# Mutating a nanobody against a Streptomyces DUF6907 protein

The target is a DUF6907 domain-containing protein from Streptomyces, possibly just one domain of it.

Target sequence: MSDRTDVRREDARITNPSAVSSAKLRAALSGIPQQPTTEKADRSGKVTVSVRGQAVIVDCPAWCVLPHSENYMFLEDVSHQGEEIALAAPEFNGVFDVMVTSLRQWPFCNDEDRGAPYLGFDATGEGDVANLQGPAALAFIDQATTHLAKMRAQVQQLIEAQQS

Starting nanobody, numbered sequentially along the chain: QVQLQESGGGLVQAGGSLRLSCAASGSTSFIIITGWYRQAPGKQRELLASIRNSGRTNYADSVKDRFTISRDNAKNTVYLQINSLKPEDTAVYYCNSKVDSSSVGRVAYWGQGTQVTVSS

Computed backbone of the complex, before any changes:
């Protein structure tokens, strides 16, 4: 009976670049027919995507959580997205996720603002995502932190008024 | 391009249930968020529920204990399960998806709507 150590025994010559010379690994990847794979957990940081039905091996950053199971029409549409985080905020009609952020990248896009990783920032949670480079993202976060401190002061005034 | 087609509406008695479907065709990997809306005659269109590509959901308070949004990625379909229907739920129900892609840019798509009629 087969055990949990299956035929994908983590062949170090193929799936582990540190155990296999780079030339050997490149040769193996270039010469092997590419099949869609579930090797998202591949230690090399690579994933196979489909572009017009053709298998393409691309880098996949460790923060990416996309399954890459779609068939893209253009290589420039291949993208990476990290875990979303959100702030649950009160609104008139409920509590909604706002300030939804995730790391994003479009590595094959010619747009300089998307080619390297950036922060996707969806202020309202309605899908209108701003693309923030690192310095701009930090500047906004600093500004928001200052704003939250001011809001805390307003709440202290409210609490004092309610006790008078 | 993404095209959205709603289905699953119809006539139902109060207390009944329906499952609405929003089937997406085309390049659905670019969808950031899909929302269900409704519009009754003489009223403004209102957001009922939304689901992001991450699976995160939002619900309007008026429906959150009766409606459930979900997605089947294999079928590229977003569902709205609507339970304990009341005559005031009578409306045209629409889905809307917002996409962001390098090749298409930022675009929102609406379906044509599906009628839900709840009789007393």
């Amino acid at each position: 009976m087969s055990d949990r150590t299956d035929v994908r025994r983590e062949d170090a010559r193929i799936t582990n670049p540190s155990a296999v010379s780079s030339a050997k690994l490149r040769a193996a990847l270039s010469g092997i027919p590419q099949q869609p794979t579930t090797e998202k957990a591949d230690r090399s940081g690579k994933v196979t995507v489909s572009v017009r039905g053709q298998a393409v091996i691309v880098d996949c950053p460790a923060w990416c959580v996309l399954p890459h199971s779609e068939n893209y029409m253009f290589l420039e549409d291949v993208s990476h997205q990290g875990e979303e985080i959100a702030l649950a905020a009160p609104e008139f009609n409920g509590v909604f996720d706002v300030m939804v952020t995730s790391l994003r990248q479009w590595p094959f896009c010619n747009d300089e603002d998307r080619g390297a990783p950036y922060l996707g920032f969806d202020a309202t949670g309605e899908g209108d995502v701003a693309n923030l480079q690192g310095p701009a993202a930090l500047a906004f976060i600093d500004q928001a932190t200052t704003h939250l401190a001011k809001m805390r002061a307003q709440v202290q005034q409210l609490i004092e008024a309610q006790q008078s | 391009q993404v095209q959205l087609q709603e289905s699953g509406g119809g006539l139902v008695q109060a207390g009944g249930s329906l499952r609405l479907s929003c089937a997406a065709s085309g390049s659905t990997s670019f969808i950031i968020i899909t929302g269900w809306y409704r519009q009754a005659p003489g009223k403004q269109r209102e957001l009922l529920a939304s689901i992001r590509n991450s699976g995160r959901t939002n619900y309007a308070d008026s429906v959150k204990d009766r409606f459930t949004i979900s997605r089947d990625n294999a079928k590229n379909t977003v569902y709205l399960q609507i339970n304990s229907l009341k005559p005031e739920d009578t409306a045209v129900y629409y889905c809307n998806s917002k996409v962001d892609s390098s090749s298409v840019g930022r675009v929102a798509y609406w379906g044509q709507g599906t009628q839900v009629t709840v009789s007393s």

All structures and binding effects here are computed rather than measured, and may be mistaken.

## 1. R52H

The binder's R52, in CDR2, forms salt bridges with target E84 and D122, rests against V100 and hydrogen-bonds to the G125 backbone. Predicted affinity after R52H stands far below that of the starting design. The mutant has no reliable pose. Histidine is shorter and mostly neutral, so it probably cannot bridge the two acids.

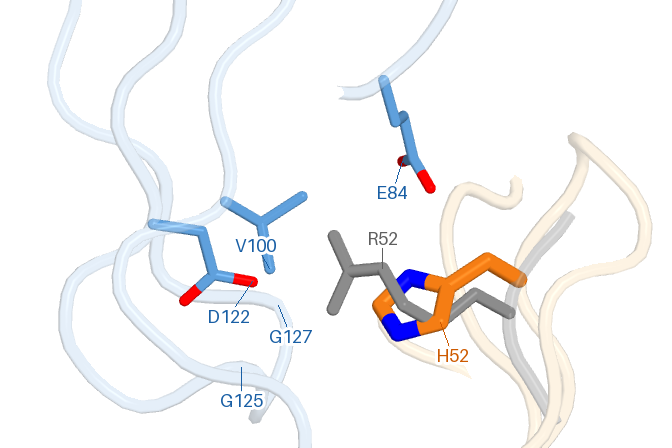
R52H near target E84, D122 and G125, with the old side chain gray, the new one orange and target residues blue. These views use one predicted model apiece and draw its polar contacts as dashes; some don't hold up in repeat predictions, and the text doesn't count them.

## 2. N58G/D100N

N58 in CDR2 touches target F96 and hydrogen-bonds to the D97 backbone, while D100 in CDR3 pairs with target R114. Computed scoring places N58G/D100N far below the starting sequence, which remains the working design. No dependable pose emerges. Losing either the side chain at 58 or the charge at 100 could be responsible.

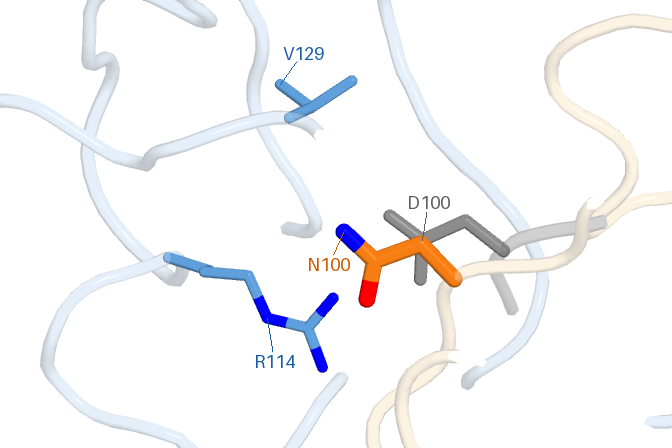
D100N beside target R114 and V129.

## 3. R52H/S54H

This candidate replaces both R52 and S54, which share target E84, the serine through a hydrogen bond. With R52H/S54H, the nanobody is predicted to bind much more loosely than the working design. Its placement is uncertain. R52H is enough for a large drop, so we learn little about position 54.

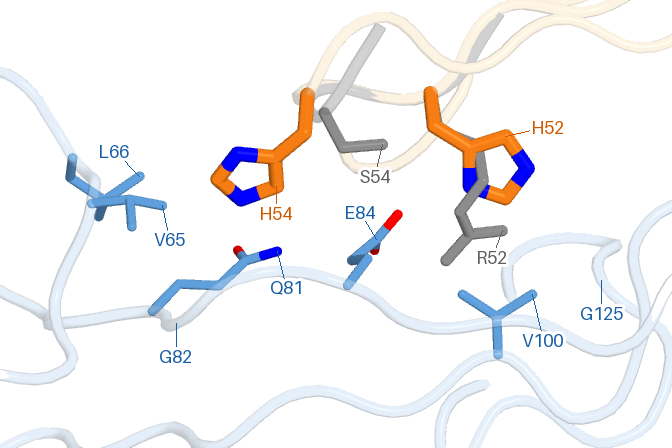
R52H/S54H laid onto the earlier pose, near target Q81, E84 and V100.

## 4. I33L/S103D

I33 in CDR1 leans on target E126. S103 in CDR3 contacts target F74 and hydrogen-bonds to D77. Expected affinity after I33L/S103D falls below the working design's, and the model cannot settle on a pose. An aspartate next to target D77 could be repelled, though the leucine may also contribute.

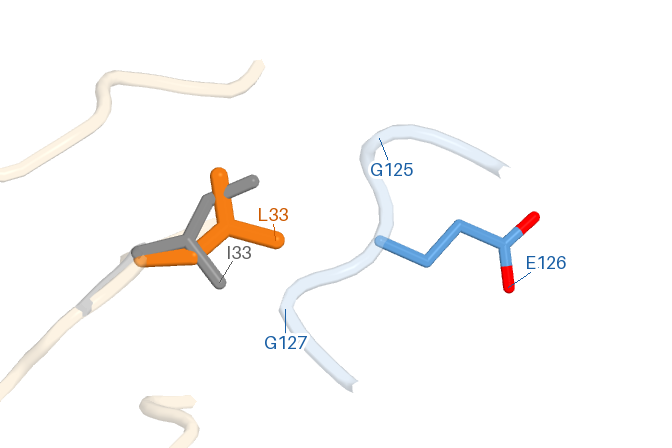
I33L laid onto the earlier pose, beside target G125, E126 and G127.

## 5. F30I/S101E

F30 in CDR1 lies against target D77 and W106, whereas S101 in CDR3 only grazes those two and R114. Scoring of F30I/S101E puts its predicted binding about level with the working design, which stays unchanged.

In a shifted pose, I30 keeps only W106. Binder E101 and S102 gain backbone hydrogen bonds to target R114, and S102 also bonds to D77, but binder R56 loses its bond to the E84 backbone. The gains and losses may cancel.

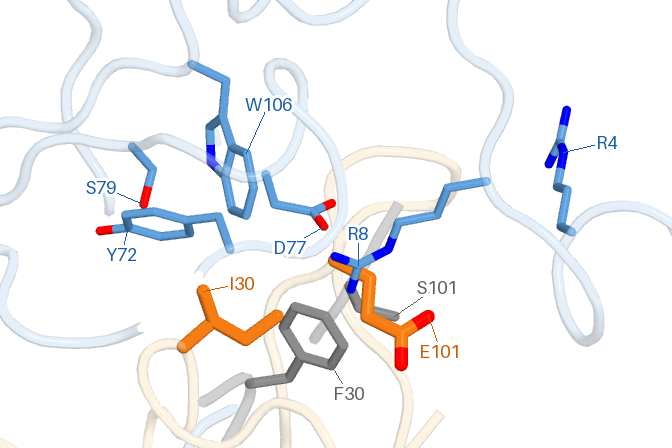
F30I/S101E with target Y72, D77 and W106.

## 6. F30L/S102L

F30 touches target D77 and W106, and S102 in CDR3 sits against target E76, W106 and C109. The F30L/S102L candidate is modelled as a tighter binder and becomes the working design.

L30 preserves both contacts. L102 keeps the serine's partners, reaches R114 and adds a backbone hydrogen bond to D77. Better nonpolar coverage of W106 and C109 is a plausible reason, although this pair alone cannot assign the credit.

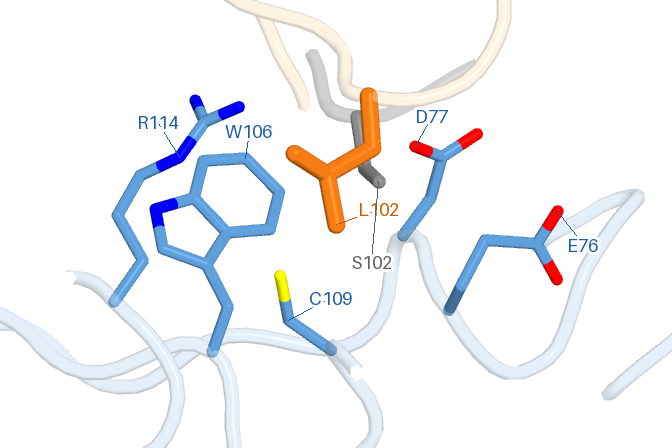
S102L among target E76, D77, W106, C109 and R114.

## 7. K98R/L102S

K98 in CDR3 makes a salt bridge with target D128, touches G127 and hydrogen-bonds to the E126 backbone. L102 covers the patch around target W106. Predicted affinity after K98R/L102S is lower than the working design's.

R98 reproduces the lysine's contacts. S102 hydrogen-bonds to target E76 and D77 but gives up R114, and binder S103 loses its bonds to D77. That makes the serine the likelier culprit.

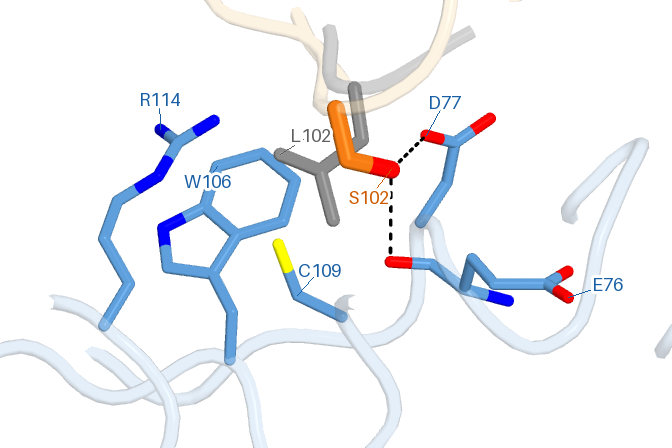
L102S beside target E76, D77, W106 and C109.

## 8. R52Y

The arginine bridging target E84 and D122 now becomes tyrosine. Computed scoring places R52Y far below the working design.

Y52 still touches V100 and hydrogen-bonds to D122 and the G125 backbone, but both salt bridges are gone. The pose moves, and binder R56 pairs with E84 instead. Taken with the histidine result, this suggests the site needs a long, positively charged side chain.

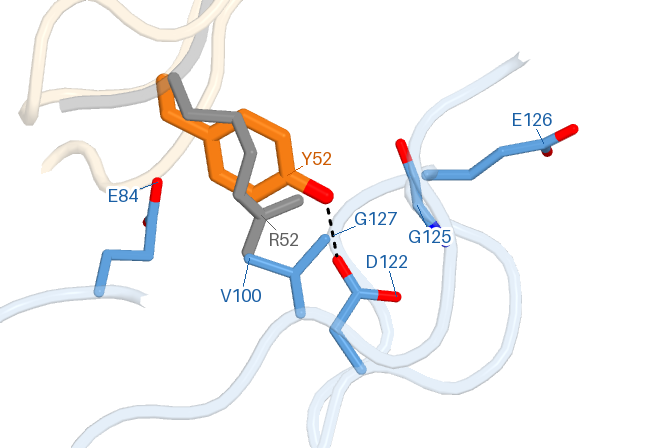
R52Y with target E84, V100, D122 and G125.

## 9. K98E/S103R

K98 pairs with target D128, and S103 contacts target F74 and D77. K98E/S103R gives a much looser predicted binder than the working design.

E98 puts a negative charge near D128, while R103 keeps F74 and forms a salt bridge with D77. As the pose shifts, the binder's framework residue D61 loses its backbone bond to target N93. The charge reversal at 98 is the natural suspect, but it is not tested alone.

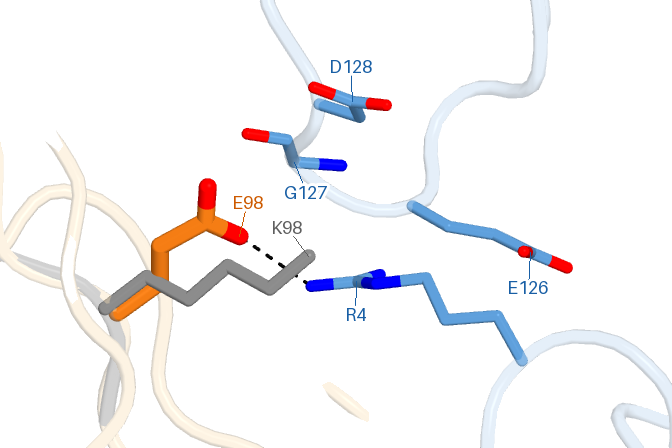
K98E near target E126, G127 and D128, with the old binder laid onto the new pose.

## 10. I33Q/D100W

I33 rests on target E126, and in this working design D100 only brushes target R104, W106 and R114. Modelled affinity after I33Q/D100W stands far below the working design's. There is no trustworthy pose to explain why. Tryptophan could crowd the site, or glutamine could unsettle CDR1.

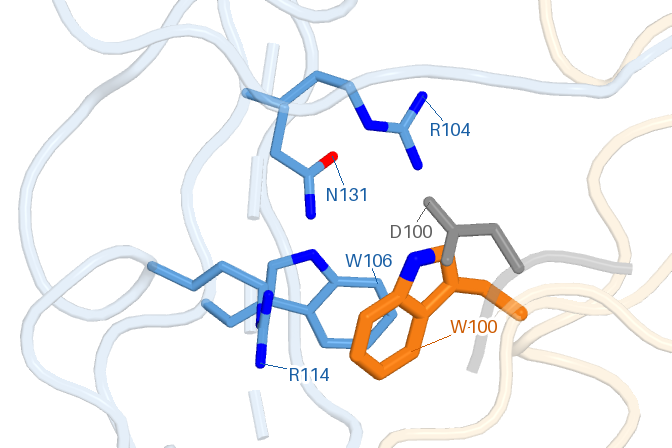
D100W near target R104, W106, R114 and N131.

## 11. R56K

R56 in CDR2 forms a salt bridge with target D97, touches A86 and hydrogen-bonds to the E84 backbone. Scoring puts the predicted binding of R56K below the working design.

K56 lies against E84 and A86 but makes neither polar interaction. Charge alone seems insufficient here: arginine's longer reach and broad guanidinium group probably let it serve two partners at once.

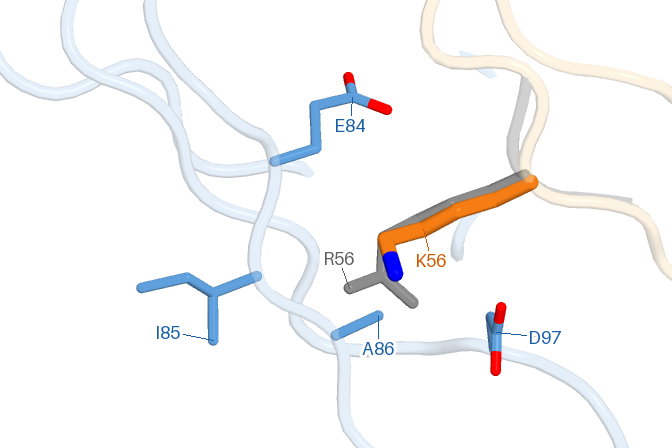
R56K beside target E84, A86 and D97.

## 12. S103R/V104E

S103 touches target F74 and hydrogen-bonds to D77, while its CDR3 neighbor V104 has no consistent target contact. With S103R/V104E, the nanobody is expected to bind more tightly, and both mutations enter the working design.

R103 keeps F74 and makes a salt bridge with D77, and E104 finds no stable partner. The pose adjusts, costing binder S101 and L102 their hydrogen bonds to D77. The new charge pair may outweigh those losses, though an indirect effect of E104 remains possible.

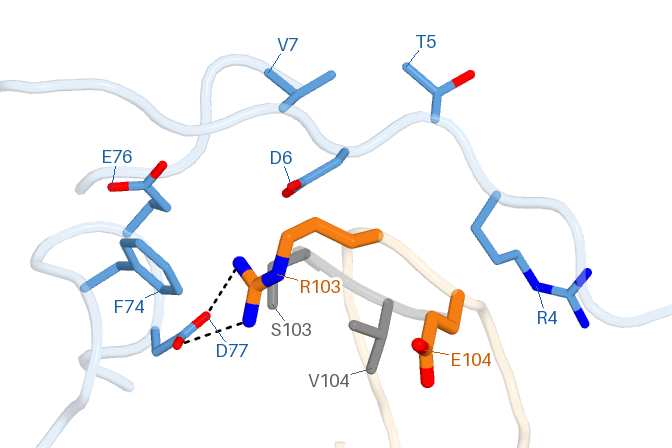
S103R/V104E with target F74, E76 and D77.

## 13. R103G

This candidate removes the side chain that contacts target F74 and D77, leaving binder E104 in place. Predicted affinity after R103G drops below the working design's.

G103 makes no lasting contact, and the pose shifts. This supports a contribution from the arginine itself, and points further toward K98E as the problem in candidate 9. Glycine's flexibility could add to the loss.

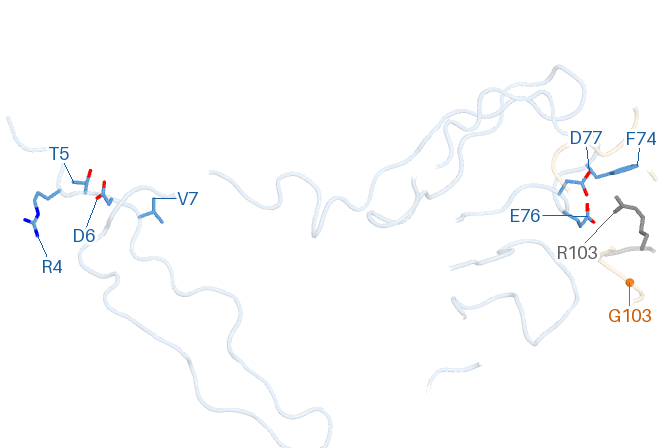
R103G beside target F74, E76 and D77.

## 14. S29T

S29 in CDR1 touches target Y72. Computed scoring places S29T above the working design, so it is carried forward.

In the shifted pose, T29 contacts both E70 and Y72. Threonine keeps the hydroxyl and adds a methyl group, which may give a closer fit against this target loop.

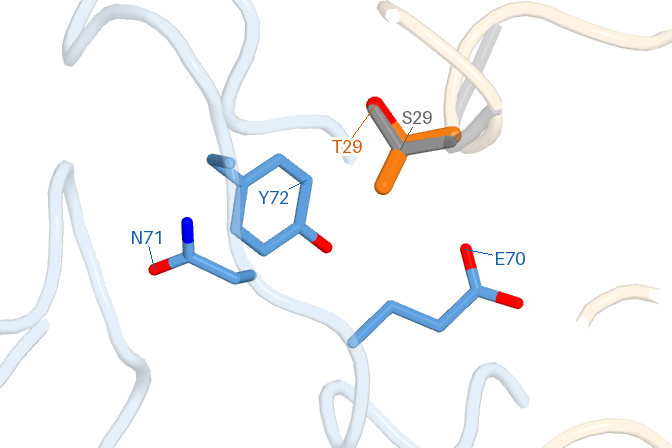
S29T against target E70, N71 and Y72.

## 15. T29I/D100T

T29 lies against target E70 and Y72, and D100 again pairs with target R114 in the current pose. T29I/D100T is predicted to be a looser binder than the working design.

I29 has no persistent contact, and T100 touches W106 in place of the salt bridge. The pose changes, and binder L30, I32 and L102 each lose a partner. Either mutation could account for the decline.

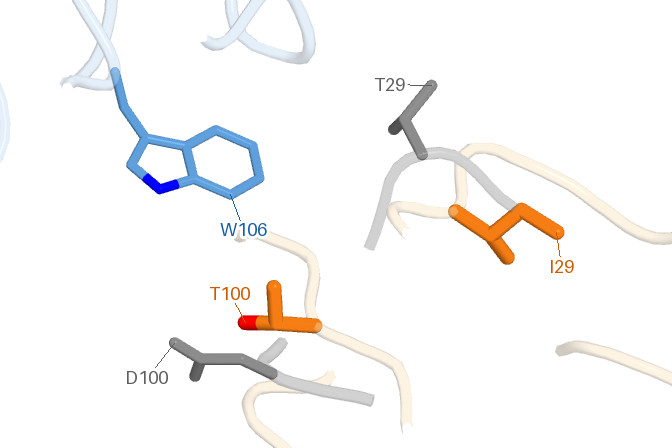
T29I/D100T near target W106, with the old binder laid onto the new pose.

## 16. L102S

L102 contacts target E76, W106, C109 and R114, and this time it is mutated alone. Expected affinity after L102S stands below the working design's.

The pose shifts and S102 retains only C109. This isolates a benefit of leucine over serine, probably from nonpolar packing, and fits candidates 6 and 7.

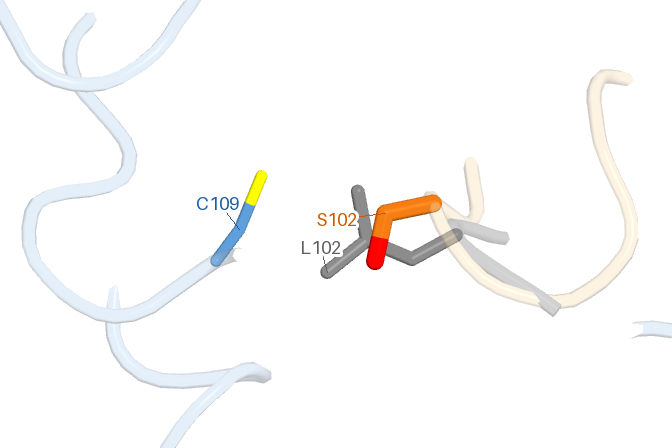
L102S next to target C109, with the old binder laid onto the new pose.

## 17. I33H

I33 now only skims target G125, E126 and G127. Scoring of I33H places its predicted binding below the working design.

H33 touches E126 and G127 and hydrogen-bonds to the E126 backbone, while binder K98 stops packing against E126 in the altered pose. The added contacts do not explain the drop. Isoleucine may help support the binder's own loop.

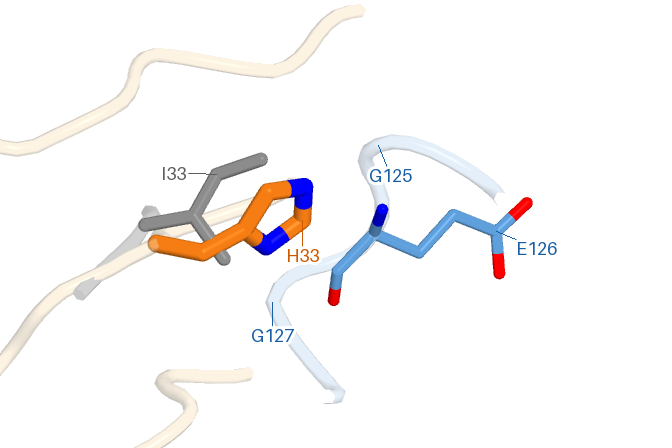
I33H beside target G125, E126 and G127.

## 18. L102P

The leucine covering target E76, W106, C109 and R114 becomes proline. The L102P candidate is modelled as about as tight a binder as the working design, which keeps its leucine.

With a shift in pose, P102 loses R114 but holds the other three. Its nonpolar ring seems to cover the patch adequately where serine does not.

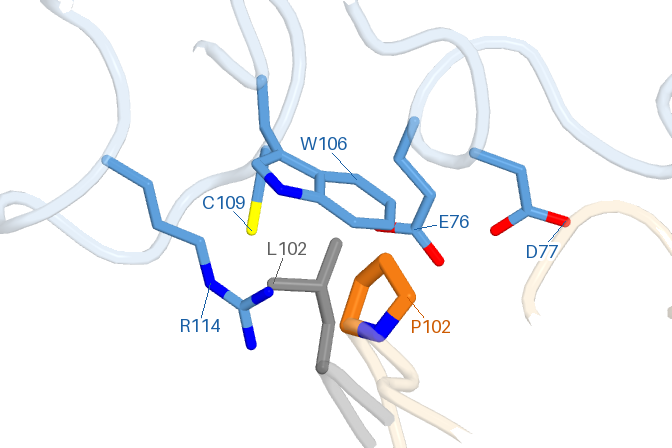
L102P among target E76, W106, C109 and R114.

## What this target wants from a binder

The best design comes from candidate 14 and carries S29T/F30L/S102L/S103R/V104E. Its predicted binding is far better than the starting nanobody's, and its interface is modelled with confidence.

Final sequence: QVQLQESGGGLVQAGGSLRLSCAASGSTTLIIITGWYRQAPGKQRELLASIRNSGRTNYADSVKDRFTISRDNAKNTVYLQINSLKPEDTAVYYCNSKVDSLREGRVAYWGQGTQVTVSS

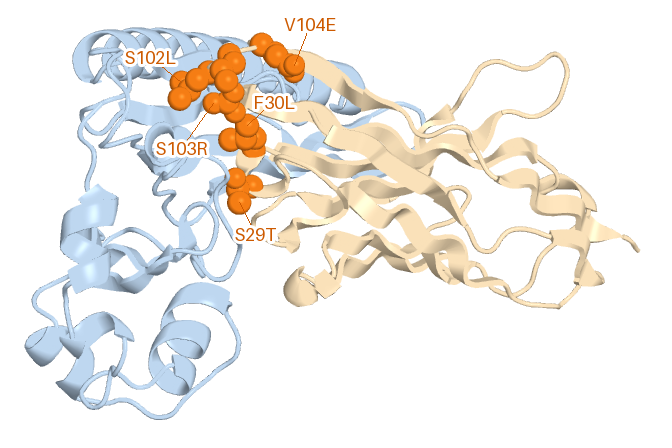
The final complex, with the target pale blue, the binder pale orange and side chains that differ from the start as orange spheres.

Above all, the predictions favor positive side chains facing the target's acids. Binder R52 engages E84 and D122, R56 engages D97, K98 engages D128, and R103 ends up pairing with both E76 and D77. Arginine looks most important at 52, and even lysine falls short at 56.

They also favor a nonpolar residue at binder position 102, leucine or proline, against target W106 and C109. Leucine at 30 shares that tryptophan, though its own benefit is never isolated. Threonine is preferred over serine at 29, against target E70 and Y72, and isoleucine over histidine at 33.

Binder S54, N58 and D100 contact target E84, F96 and R114 respectively. Keeping them is the cautious choice, since they are only changed in pairs, each time with lower predicted affinity.

The predictions argue against removing the charge at 52, serine at 102 and glycine at 103. On the weaker evidence of paired mutations, they also disfavor acids at 98 or 103, where the target is already negative.